The target is a Toprim domain-containing protein from Candidatus Woesearchaeota. Its binding site is mostly helical, with aromatic and aliphatic side chains among polar and charged ones.

Target sequence: MKEEDQKKDESVFLSEWISDVRTCDKAIIVEGTSDKRALAFFEIKNIFTLRRPLYLVCEEIAYKFKDAIILTDFDRKGKELYGKLNHELSQLGVRIDRRFREELFKETKLSQIEGLIRYWKRCSINKEL

The starting design is a 63-residue minibinder: DEELEEEYILTKVRKTHAYRQFKKAVARGAPLEEIGKYLRQTIEYKIEKAILLEMIRRARAAQ

Folding the sequences together gives this model.
């Protein structure tokens, strides 16, 4: 009974998660341009990619923001990047809000941000038709 | 076709966002003008979402 509600809640979870990310005043770090495009589609701002030297990205973020959300991929490389970013940004006095990454990992099977739109299409549209 | 589906997803997010802003405004006792703004936005997005879903249904039926 309750397990059925959890499965049906994935679309609700994503809507609320994205809404929270849209309203936060935090830097949002993704690996590449495809990830940025996926988040920008949902009108999320303050998105930084890792297409530049890591130290430059971290310094730019530290200049503008007190908090950051790290949304690198959930694979081995993405976890490694998370650790480096967490260390560098913390050294610069930026707090890392871990909740968003952890919630996404826990509540979905999404492996990378660039797939967010495709993932949600399967969760939402096909069930509502 | 794919553009309709993407627009539907975006509208769904916009509705959820407006509704959560409405609930937060009520909870903190915001001015009635602010509460009304979020409620109107919620209703407008709900209508747009329903229209987009019907458009998707019709597009799929025509294939």
């Amino acid at each position: 009974m309750k397990e059925e509600d959890q499965k049906k809640d994935e679309s609700v979870f994503l809507s609320e998660w994205i809404s929270d990310v849209r309203t936060c005043d935090k830097a949002i770090i993704v690996e590449g341009t495809s990830d940025k495009r996926a988040l920008a589609f949902f009108e999320i701002k303050n998105i930084f990619t890792l297409r530049r030297p890591l130290y430059l990205v971290c310094e730019e973020i530290a200049y503008k923001f007190k908090d950051a959300i790290i949304l690198t991929d959930f694979d081995r490389k993405g976890k490694e990047l998370y650790g480096k970013l967490n260390h560098e940004l913390s050294q610069l006095g930026v707090r890392i809000d871990r909740r968003f990454r952890e919630e996404l990992f826990k509540e979905t099977k999404l492996s990378q941000i660039e797939g967010l739109i495709r993932y949600w299409k399967r969760c939402s549209i096909n069930k509502e038709l | 076709d794919e553009e309709l589906e993407e627009e539907y997803i975006l509208t769904k997010v916009r509705k959820t966002h407006a509704y959560r802003q409405f609930k937060k405004a009520v909870a903190r006792g915001a001015p009635l003008e602010e509460i009304g703004k979020y409620l109107r936005q919620t209703i407008e997005y709900k209508i747009e979402k329903a229209i987009l879903l019907e458009m998707i249904r019709r597009a799929r039926a025509a294939q």

None of these binders has been made or tested, so all structures and outcomes are computed. Each candidate is built from, and compared with, the best so far, called the working design.

Binder K24 has no steady target contact, and binder L53 only grazes target E128 and L129. Is a colleague right that K24R+L53M binds more poorly? No, predicted binding is comparable, and the edits are dropped. R24 brushes target D20 and M53 settles against E128 and L129, but binder I56 loses L129, perhaps cancelling any gain.

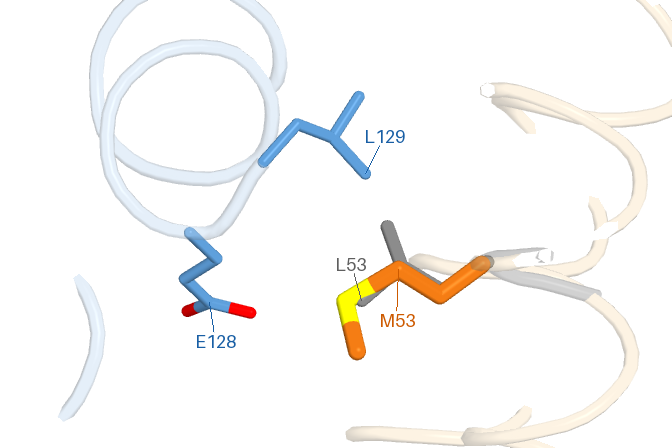
L53M beside target E128 and L129, with the old side chain gray, the new one orange and target residues blue. Each close-up shows one of several predicted models, with close polar atoms joined by dashes; the text goes by what most predictions agree on, which may be fewer bonds.

Binder R60, on the second helix, rests against target L129. Is R60S worth synthesizing for tighter binding? Probably not; predicted binding looks unchanged, so R60 stays. Serine hardly reaches L129 and binder R57 loses it too, suggesting that these contacts contribute little.

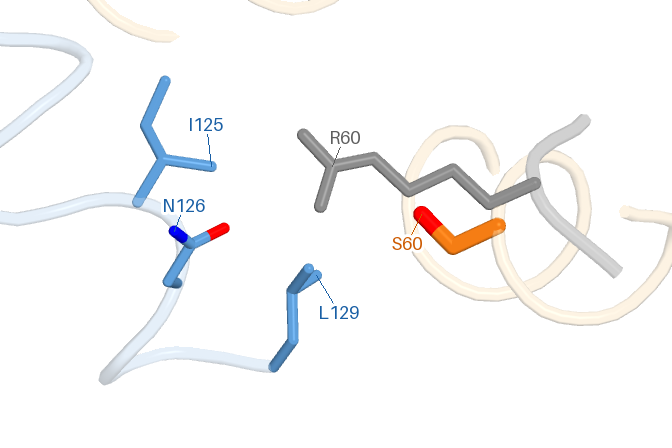
R60S with target I125, N126 and L129.

Binder R14 forms a salt bridge with target E43, while binder Q21 skims target T23. Does R14Q+Q21R favour binding or disfavour it? The prediction strongly disfavours it. No reliable bound arrangement emerges. Neutral glutamine cannot keep the salt bridge, but either edit could be responsible.

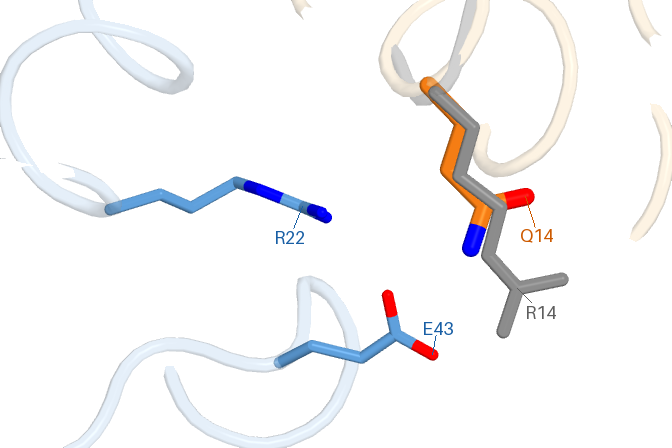
R14Q overlaid on the working design's pose, near target R22 and E43.

Binder E6 lies against target F41, I117 and K121, pairing with the lysine's charge. Binder R57 touches target L129 and hydrogen-bonds to the backbone of target E128. Does E6F+R57H disrupt association? Yes, severely in the prediction. The binder cannot be placed with confidence. Losing the acid beside K121 is a plausible cause, though R57H may contribute.

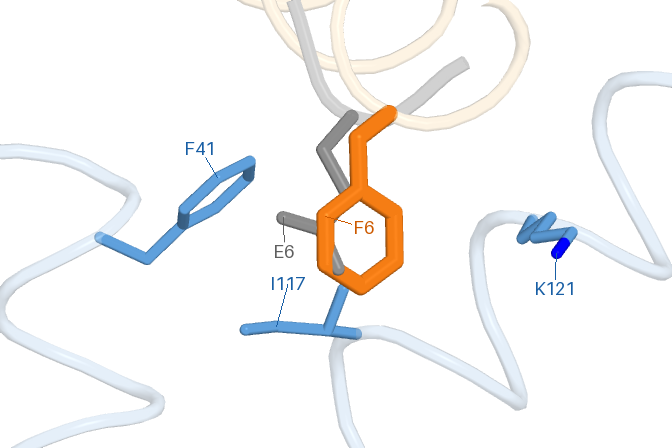
E6F with target F41, I117 and K121.

Binder K12 hydrogen-bonds to target S11 and S124 and forms a salt bridge with target E128. Does K12Y weaken binding, as a colleague thinks? No, predicted binding is far stronger, and this becomes the working design. Tyrosine lies against target S11, S15 and W120, and binder T16 gains a hydrogen bond to S15. Covering this surface with a ring apparently outweighs the lost polar contacts.

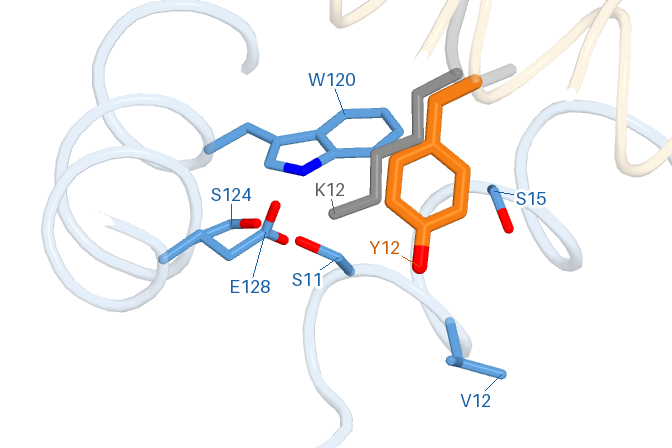
K12Y among target S11, S15, W120, S124 and E128.

Besides that hydrogen bond, binder T16 presses against target S15 and E16. Is T16F worth making for tighter binding? No, it is predicted to bind worse. Phenylalanine touches both residues but lacks the hydrogen bond, and binder Y12 loses target S11 and S15. The bulky ring may unsettle its neighbour.

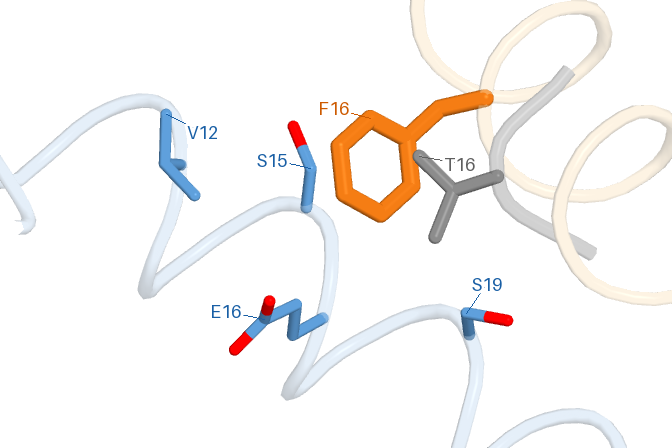
T16F with target V12, S15, E16 and S19.

Binder E6 still meets target F41 and K121, while binder V13 sits against target I18, F42 and W120. Does E6D+V13S favour binding or disfavour it? It favours predicted binding, and both edits join K12Y in the working design. D6 keeps F41 and the salt bridge, S13 keeps F42 and W120, and binder R20 gains a hydrogen bond to target S19. Smaller side chains may let the helix seat better, although neither edit can be credited alone.

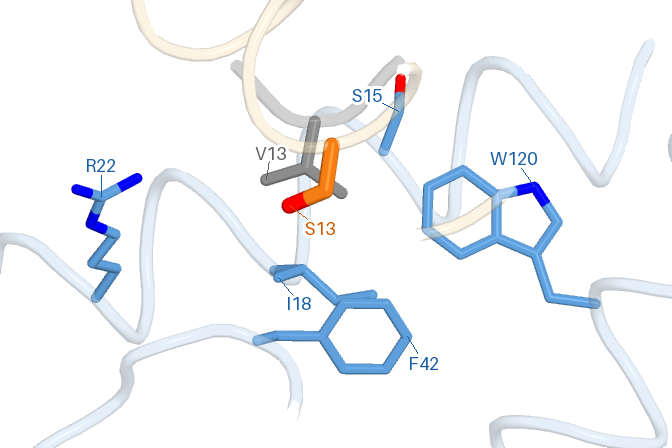
V13S among target S15, I18, R22, F42 and W120.

Binder S13 now contacts target F42 and W120. Does S13T disrupt association? Yes, modelled association weakens, so serine stays. Threonine reaches target I18, as valine did, so lost contacts do not explain the result. Both residues branch next to the backbone, which may fit poorly here.

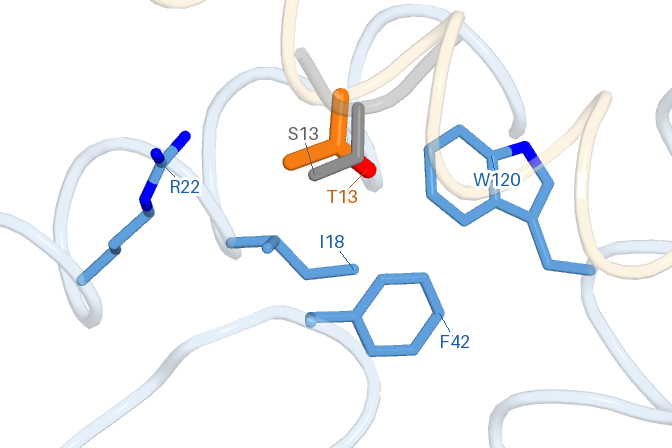
S13T with target I18, R22, F42 and W120.

Binder E2 scarcely reaches target K121, while binder D6 pairs with that lysine and touches target F41. Is a colleague right to expect poorer binding from E2P+D6E? Yes, the prediction agrees. E6 keeps the salt bridge and adds packing against K121, while P2 remains peripheral. The contacts offer no clear cause; proline may disturb the helix start, or the shorter acid may fit better.

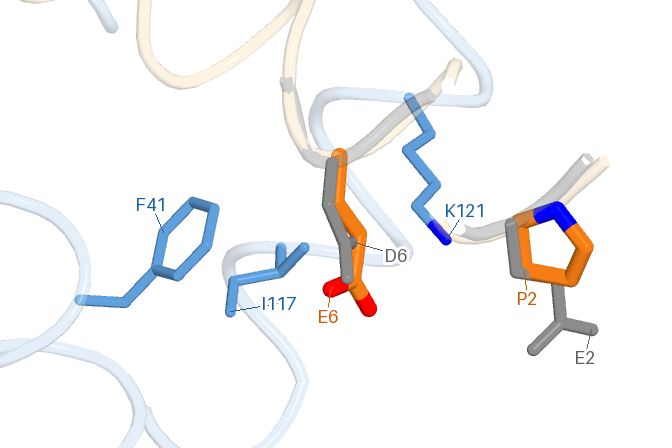
E2P+D6E with target F41, I117 and K121.

Binder I9 nestles against target F42, W120 and K121, and binder I56 against target I125. Does I9V+I56A merit synthesis as a tighter binder? No, it is expected to bind far worse. No dependable pose is found. Both edits trim hydrophobic side chains, possibly leaving gaps at the interface.

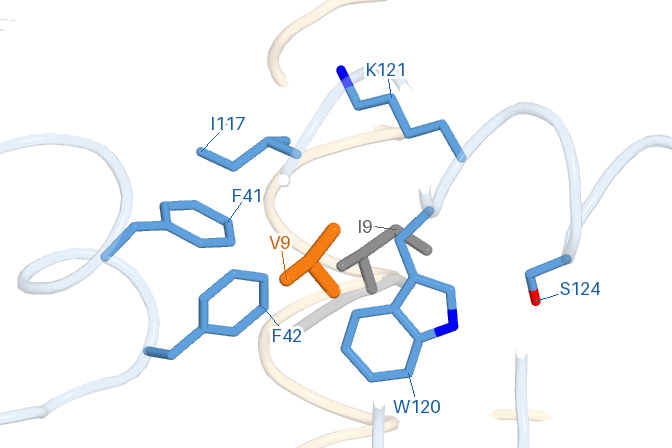
I9V overlaid on the working design's pose, among target F41, F42, I117, W120 and K121.

Binder R57 leans on target L129. Does R57L favour binding or disfavour it? Neither, the prediction suggests, and R57 stays. Leucine keeps the contact, although binder L53 loses its own with L129. Arginine's charge seems dispensable here.

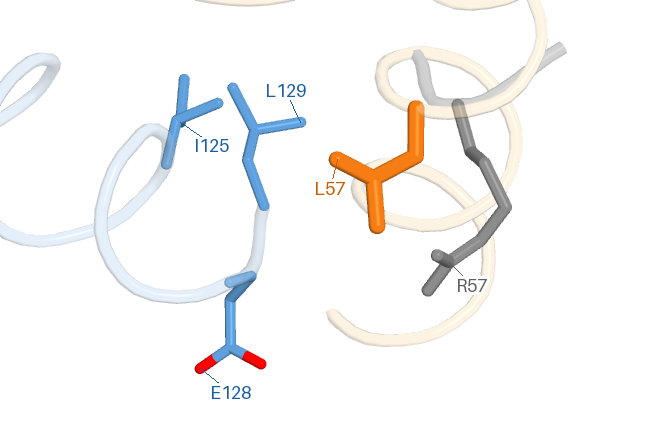
R57L with target I125, E128 and L129.

Binder E2 grazes target K121, while binder R60 hydrogen-bonds to target N126 and touches target L129. Does E2W+R60M disrupt association? Yes, computed binding is weaker. W2 gains no real contact, and M60 keeps L129 but loses the hydrogen bond. That loss or a poorly buried tryptophan could matter, though R60S was tolerated in the starting design, which lacked this bond.

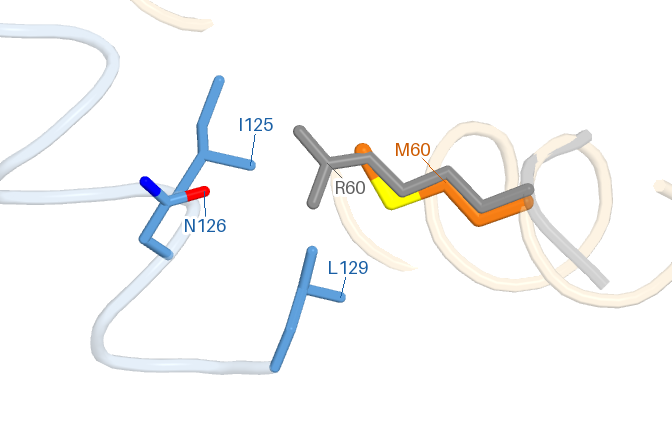
R60M with target I125, N126 and L129.

Binder E5 lies along target K121 and I125, and binder I9 against target F42, W120 and K121. Does E5K+I9A bind more poorly, as a colleague suspects? Yes, far more poorly in the prediction. Its placement is uncertain. Lysine may repel K121, and alanine may leave a hydrophobic gap. Both candidates that shrink I9 fare badly, but neither isolates it.

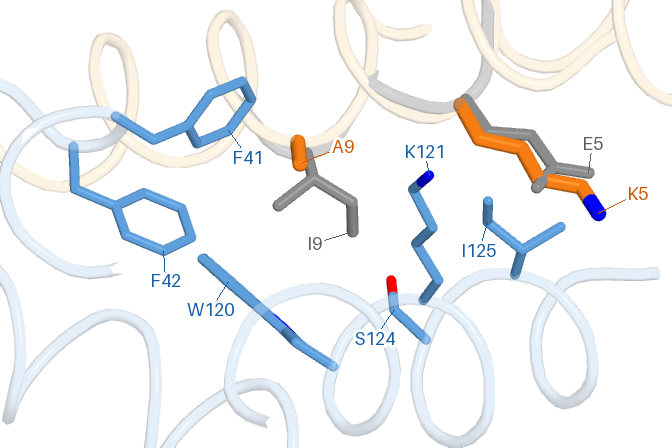
E5K+I9A overlaid on the working design's pose, near target F42, W120, K121 and I125.

Binder T16 hydrogen-bonds to target S15 and touches target E16, while binder R57 meets target L129. Is T16R+R57M worth synthesizing to tighten binding? No, predicted binding is much worse. No convincing complex emerges. Since position 57 tolerated leucine, suspicion falls on the long arginine at 16, where bulky phenylalanine also hurt.

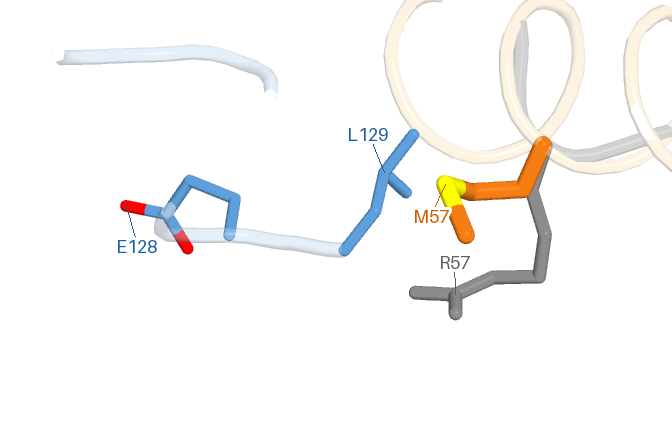
R57M overlaid on the working design's pose, beside target E128 and L129.

Binder R14 still pairs with target E43. Does R14K favour binding or disfavour it? Neither, as modelled, so R14 remains. Lysine only brushes E43, suggesting that a close salt bridge is not essential, at least while the positive charge is retained.

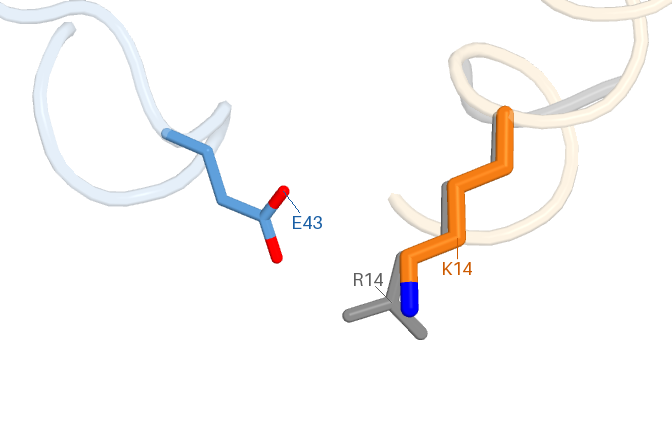
R14K beside target E43.

Binder S13 touches target F42 and W120. Binder R20 hydrogen-bonds to the target's S19 and E16 backbone and forms a salt bridge with its D20. Does S13L+R20Y disrupt association? No, predicted association is about the same, and the working design stands. L13 adds contacts with target I18 and S19, while Y20 rests on E16 and S19 without arginine's polar bonds. Binder R14 and H17 also lose polar links. Extra packing may offset these losses, and size alone seems not to govern position 13.

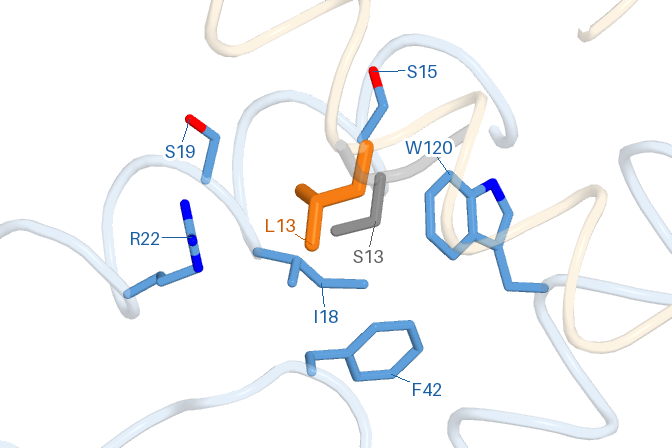
S13L among target I18, S19, F42 and W120.

Binder D6 touches target F41 and forms a salt bridge with target K121. Is a colleague right that D6I binds more poorly? Yes, predicted binding falls. Isoleucine keeps F41 but cannot pair with K121. Binder E5 picks up a bridge to that lysine, apparently without making up the loss.

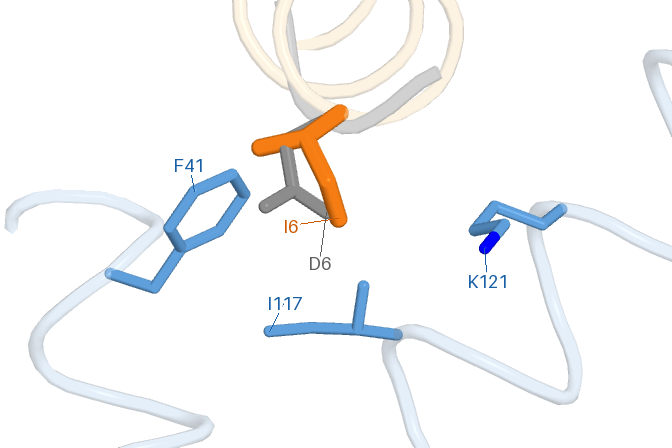
D6I with target F41, I117 and K121.

The best design overall carries E6D+K12Y+V13S and is predicted, with a confidently modelled interface, to bind far better than the start: DEELEDEYILTYSRKTHAYRQFKKAVARGAPLEEIGKYLRQTIEYKIEKAILLEMIRRARAAQ

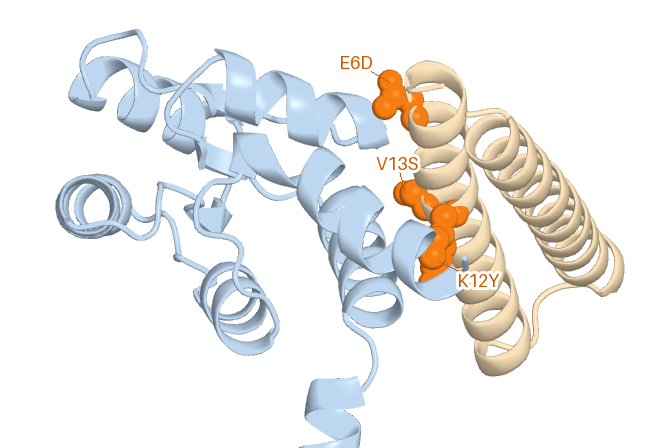
The final complex, with the target pale blue, the binder pale orange and the E6D+K12Y+V13S side chains as orange spheres.

The predictions favour a binder whose first helix covers target F41, F42 and W120. The clearest gain comes from tyrosine at binder position 12, against target S11, S15 and W120. They also favour an acid at 6 facing target K121, a small hydrogen-bonding residue at 16 beside S15, and serine over threonine at 13. Isoleucine at 9 and a positive charge at 14 look worth keeping, though the evidence against removing them comes from paired edits. The second helix, lying against target I125 and L129, appears more tolerant at 53 and 57. The changes to avoid are removing the acid at 6, adding bulk at 16 and, more tentatively, shrinking 9 or placing a side chain that branches next to the backbone at 13.